Client: The target is a pyridoxamine 5'-phosphate oxidase-like domain-containing protein from Lentilactobacillus senioris: METELMNQALQAADRLALSTSLANLADVKIVNFVWYQDQPGVLYFAAKKNSAAIAVYEQHPDAALVTIPRNEIEHCPSVRSHHVNIEHATQSMLDLLPRYLELIPGYQKIWDASGESLEAFEIKMSSAVVNNDLGNKQTYRF

The starting minibinder is: SRRRERFLDRLEEEDPELADVLRRYLDDFPGDDPEDVRAFRRFLYNNFDFDGFASDEELLEFLTA

Where does it sit?

Consultant: Its second and third helices meet a site combining the target's hydrophobic Ile30, Ile110, Ala113 and Leu118 with charged residues, including Arg15, Lys48, Lys109 and Asp112. All structures and outcomes here are computed, not measured. Each mutant is compared with the reference, the best design so far.

Client: True or false: R24F+A39K weakens binding.

Consultant: True, in the prediction. The binder's Arg24, in helix 2, touches target Ala113 and pairs with target Glu116, which phenylalanine cannot do. Lysine may also crowd the spot where binder Ala39 grazes target Ile110. The mutant has no reliable placement, so these are inferences.

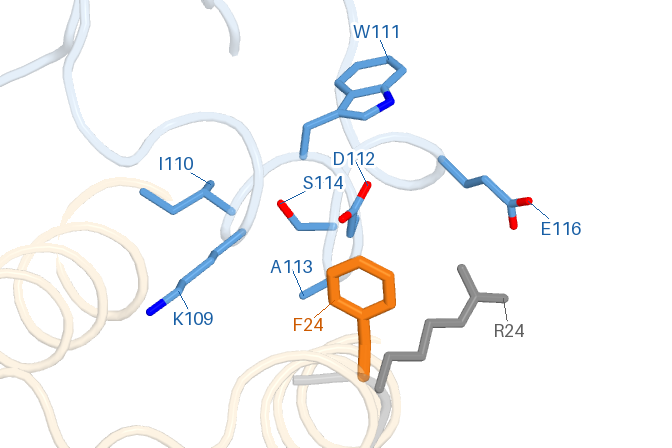
R24F overlaid on the earlier pose near target Ala113 and Glu116, with the old side chain gray, the new orange and target residues blue. The close-ups each come from a single predicted structure, whose polar contacts are dashed; only those that persist from model to model count as bonds in the text.

Client: How does E17K+F43M change affinity?

Consultant: Predicted affinity falls, and the pose is uncertain. Binder Glu17 forms a salt bridge with target Lys48, which lysine would repel. Binder Phe43, in helix 3, rests against target Ile110, Ser114 and Leu118, where flexible methionine may fit less snugly.

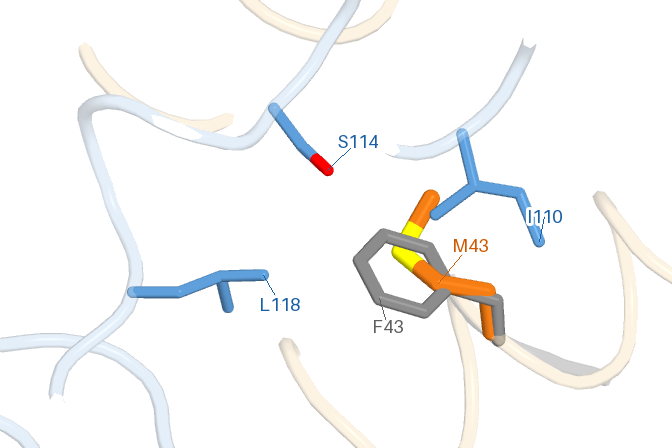
F43M overlaid on the earlier pose, with target Ile110, Ser114 and Leu118.

Client: Will E17Q+F48T bind worse?

Consultant: Yes, it is predicted to, with no dependable pose. Binder Glu17 and Phe48 both contact target Lys48. Glutamine lacks the charge, and threonine offers less surface to the lysine's long side chain.

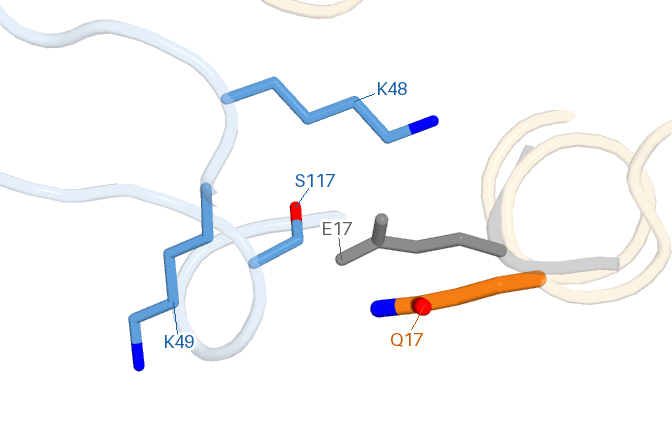
E17Q beside target Lys48, Lys49 and Ser117.

Client: Is F29Y+N46Q deleterious?

Consultant: No, it is computed to be advantageous and becomes the reference. The binder's loop residue Tyr29 still leans on target Lys109. In helix 3, Gln46 gives up Asn46's hydrogen bonds to target Lys29 and Ile30, but still touches Ile30 and reaches target Val31 and the Asn32 backbone. Binder Arg42 also pairs with target Asp14. The longer amide may help, though neither swap is tested alone.

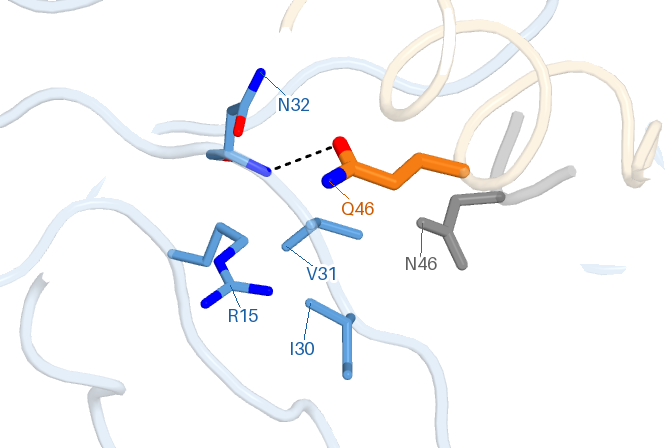
N46Q with target Ile30, Val31 and Asn32.

Client: Does E17K+F43N bind more tightly or more loosely?

Consultant: Far more loosely, by prediction, and it cannot be placed reliably. Binder Lys17 again brings positive charge toward target Lys48, while small, polar Asn43 probably covers target Ile110 and Leu118 poorly.

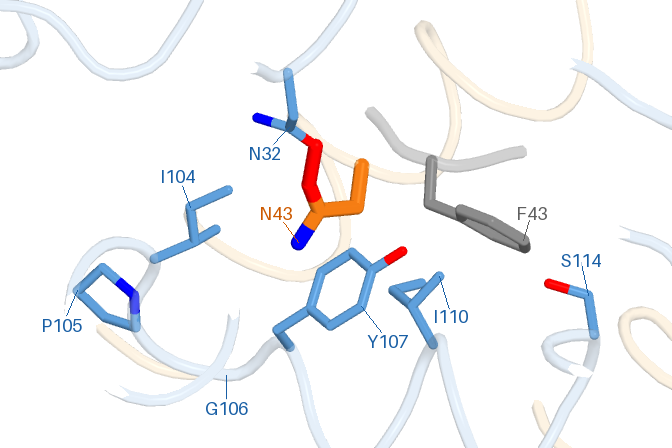
F43N with target Asn32, Ile110 and Ser114.

Client: True or false: D36W+F43T makes a weaker binder.

Consultant: True, much weaker as modelled, with no trustworthy pose. Tryptophan cannot keep the salt bridge from binder Asp36, in helix 3, to target Lys109. Threonine is probably too short to replace the Phe43 ring.

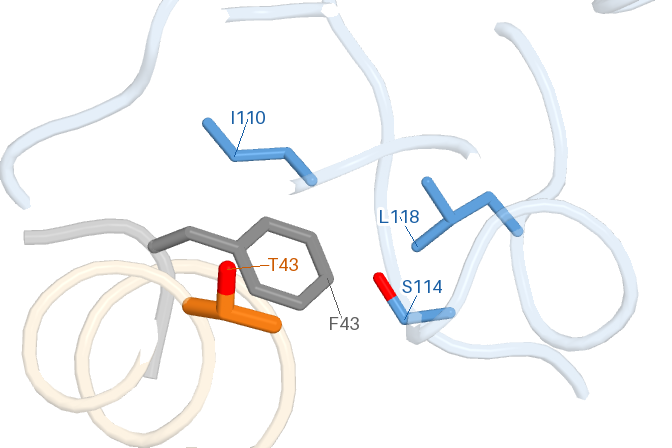
F43T with target Ile110, Ser114 and Leu118.

Client: What does V21L+Y29W do to affinity?

Consultant: Predicted affinity falls sharply. Binder Val21, in helix 2, touches target Ser114, and binder Tyr29 touches target Lys109. Both replacements are larger, so crowding is plausible, but the pose is too uncertain to tell.

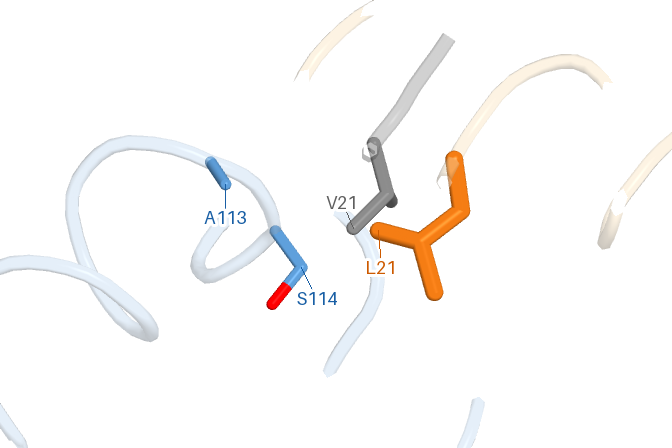
V21L beside target Ala113 and Ser114.

Client: Is F40R+F43V going to bind worse?

Consultant: Yes, far worse in the prediction, without a settled pose. The binder's Phe40 brushes target Ile110, which Phe43 also covers. Adding a charge and shrinking the neighbor probably spoils that hydrophobic contact.

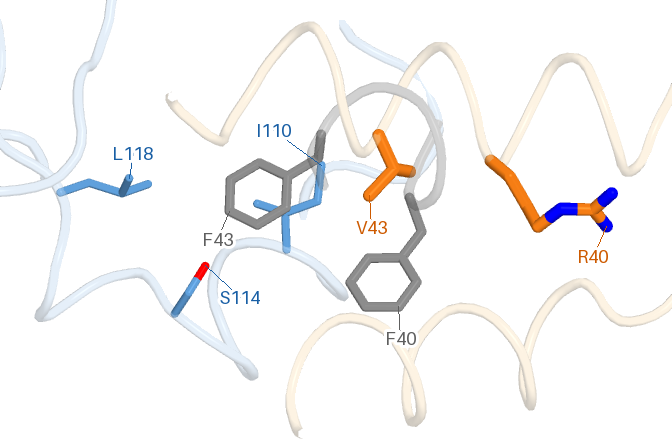
F40R and F43V with target Ile110, Ser114 and Leu118.

Client: Does F43L+Q46L harm binding?

Consultant: Yes, the prediction is unfavorable and the placement unclear. Leucine keeps binder position 43 hydrophobic but lacks the ring's broad face. At binder position 46, it cannot make glutamine's hydrogen bond to the target Asn32 backbone.

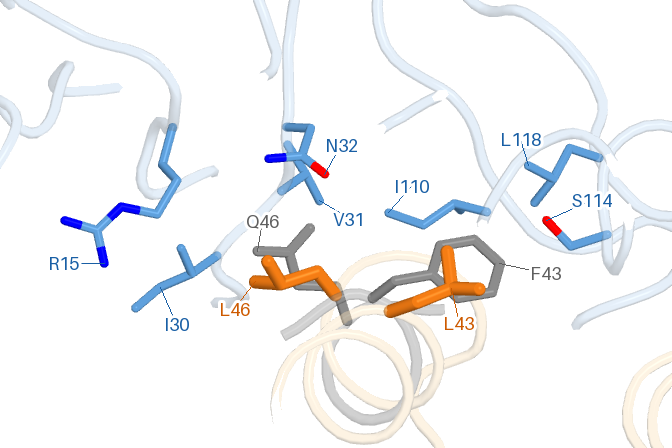
F43L and Q46L with target Ile30, Asn32, Ile110 and Leu118.

Client: Is Y25F+F48E tighter or looser than the reference?

Consultant: Much looser, as computed, with no credible pose. Binder Tyr25, lying against target Lys109 and Ala113, loses only its hydroxyl. Glutamate might seem suited to target Lys48, but it sacrifices the binder Phe48 ring that rests there. Either swap could be responsible.

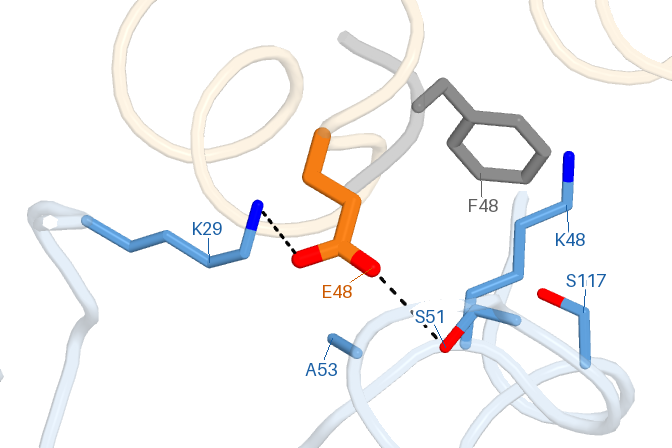
F48E with target Lys29, Lys48 and Ser117.

Client: True or false: E35Q+R42Q weakens binding.

Consultant: False, predicted binding is far stronger, and this becomes the reference. Binder Arg42 pairs with target Asp14 but sits close to the like-charged target Arg15. Neutral Gln42 touches target Arg15 and Ile30, while binder Arg38 takes over the Asp14 bridge and bonds to the target Arg70 backbone. Relieved repulsion may contribute, though Arg38 is also near Arg15. Binder Gln35 only skims target Pro105, and binder Glu17 and Gln46 lose their hydrogen bonds to target Ser117 and Asn32.

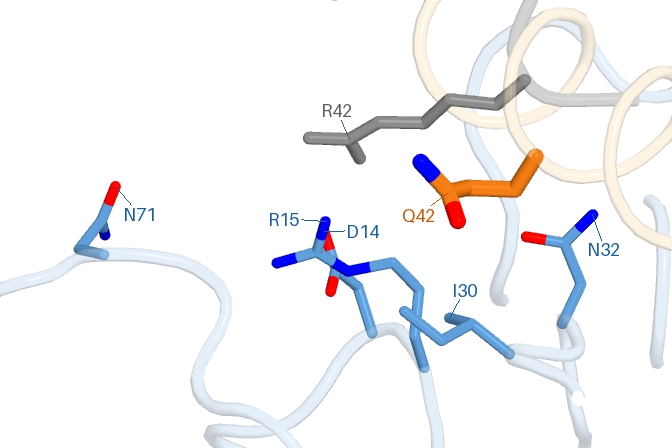
R42Q with target Asp14, Arg15 and Ile30.

Client: How does affinity respond to Y29W+F43Q?

Consultant: Predicted affinity falls. Binder Trp29 has no lasting contact where tyrosine meets target Lys109. Binder Gln43 keeps target Ile110 and hydrogen-bonds to target Asn32, but leaves Ser114 and Leu118. Binder Phe48 and Asn47 pick those up, apparently without compensating.

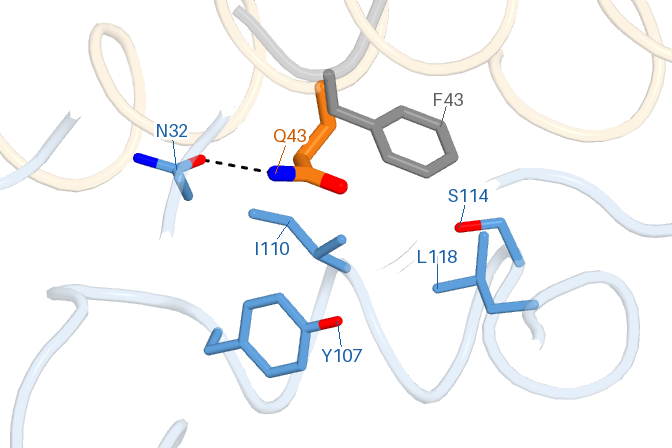
F43Q with target Asn32, Ile110, Ser114 and Leu118.

Client: Will D28K+T64N bind worse?

Consultant: No, it is predicted to bind better, and it becomes the reference. In helix 2, binder Asp28 sits near the equally negative target Asp112. Lysine turns that repulsion into a salt bridge, and binder Tyr29 gains a hydrogen bond to Asp112. Binder position 64, in helix 4, has no stable target contact either way, so the charge reversal is the likelier cause.

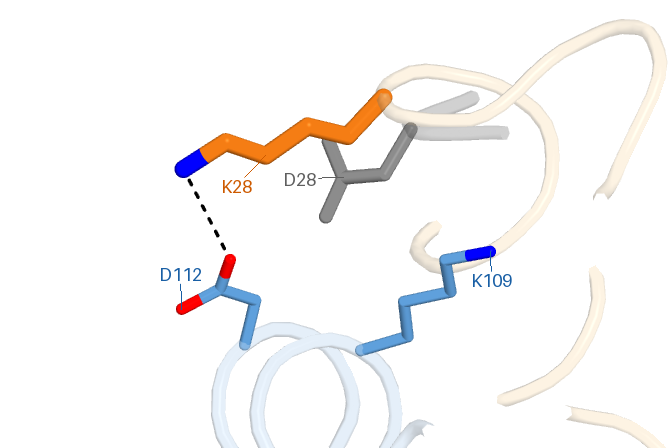
D28K with target Lys109 and Asp112.

Client: Is N47Q+A54E deleterious?

Consultant: Yes, according to the prediction. Like Asn47, binder Gln47 bonds to the target Lys48 backbone, and it also reaches target Ala46, Ala47 and Leu118. However, binder Gln42 loses target Ile30 and binder Ala39 loses target Asn32, suggesting that helix 3 shifts. Binder loop position 54 stays out of steady contact.

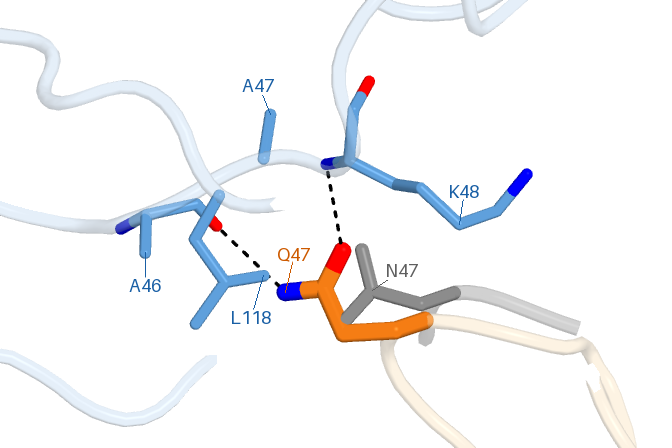
N47Q with target Ala46, Ala47, Lys48 and Leu118.

Client: Does F40K+F48Y hold on more tightly or more loosely?

Consultant: Far more loosely, as modelled, with the pose in doubt. Lysine puts a charge where binder Phe40 meets hydrophobic target Ile110. Binder Tyr48 keeps the ring that faces target Lys48 and looks milder, though it is not tested separately.

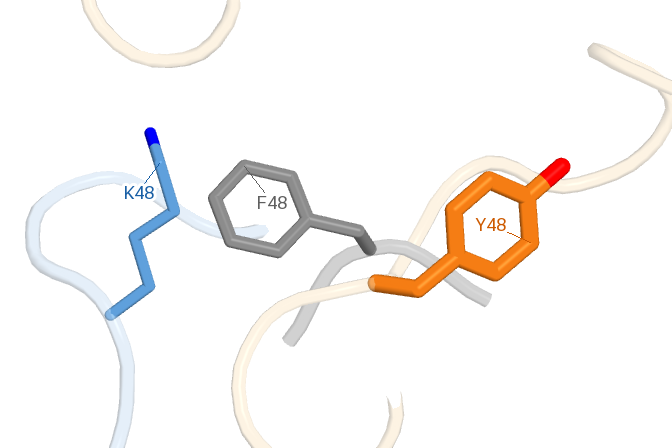
F48Y beside target Lys48.

Client: True or false: R38V+A39R makes a weaker binder.

Consultant: True, predicted binding is much weaker. Binder Val38 loses arginine's links to target Asp14 and Arg70. Binder Arg39 touches target Pro105 instead of making alanine's backbone hydrogen bond to target Asn32, and binder Phe40 leaves target Ile110. Helix 3 seems to sit less well, despite new contacts from helix 2.

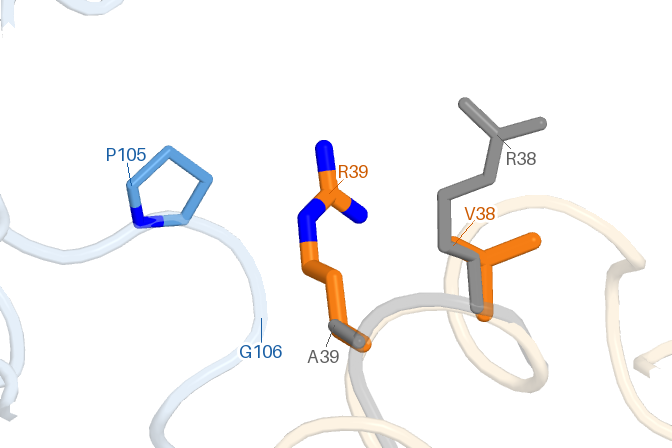
R38V and A39R with target Pro105 and Gly106, the old binder overlaid on the new pose.

Client: What happens to affinity with R24H+Q35M?

Consultant: Predicted affinity falls. Binder His24 touches target Ala113 as arginine does, and binder Met35 loses only a faint contact with target Pro105. Those changes explain little, but binder Tyr29 also lets go of target Asp112, which may matter more.

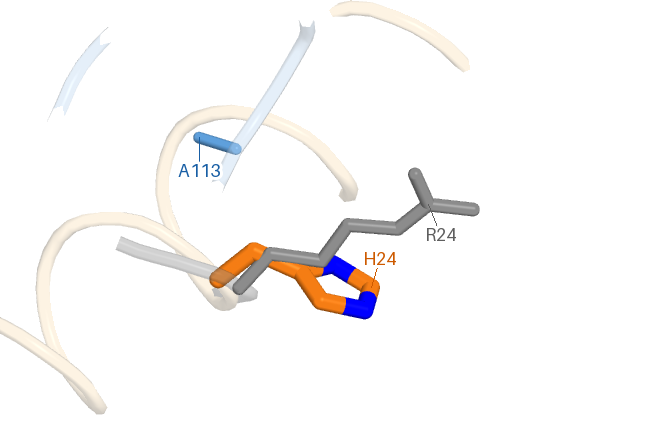
R24H beside target Ala113.

Client: Is A39L+F40K going to bind worse?

Consultant: Yes, far worse by prediction, with no reliable placement. Binder Ala39 lies close enough to target Asn32 for a backbone hydrogen bond, so leucine may not fit. Binder Lys40 again puts charge beside target Ile110.

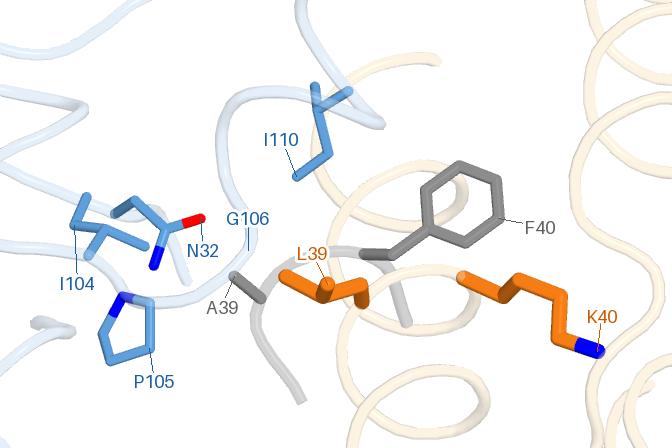
A39L and F40K with target Asn32, Pro105 and Ile110.

Client: Which design is best overall, and what does this target want?

Consultant: The best carries D28K+F29Y+E35Q+R42Q+N46Q+T64N. It is predicted to bind far better than the start, with a confidently modelled interface: SRRRERFLDRLEEEDPELADVLRRYLDKYPGDDPQDVRAFRQFLYQNFDFDGFASDEELLEFLNA

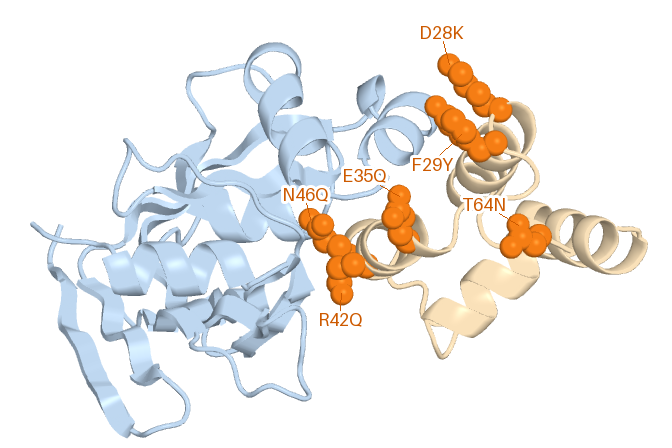
The final complex, target pale blue and binder pale orange, with side chains that differ from the start as orange spheres.

Consultant: Swaps come in pairs, so individual preferences are inferred. The predictions favor a hydrophobic center, with binder Phe40 and Phe43 on target Ile110, Phe43 extending to Leu118, and a small binder Ala39 beside target Asn32. Binder Tyr25 and Tyr29 lie along target Lys109, and binder Phe48 along target Lys48.

Around that center, they favor complementary charges: binder Glu17 with target Lys48, Lys28 with target Asp112, Asp32 and Asp36 with target Lys109, Arg38 with target Asp14, and Asp49 with target Lys29. Neutral glutamines at binder positions 42 and 46 suit the target stretch from Ile30 to Asn32.

They disfavor replacing binder Phe43 or Phe48, losing the acid at 17, enlarging Ala39, putting a positive charge at 40 or placing tryptophan at 29. Like charges are best avoided at binder position 28, facing target Asp112, and position 42, facing target Arg15.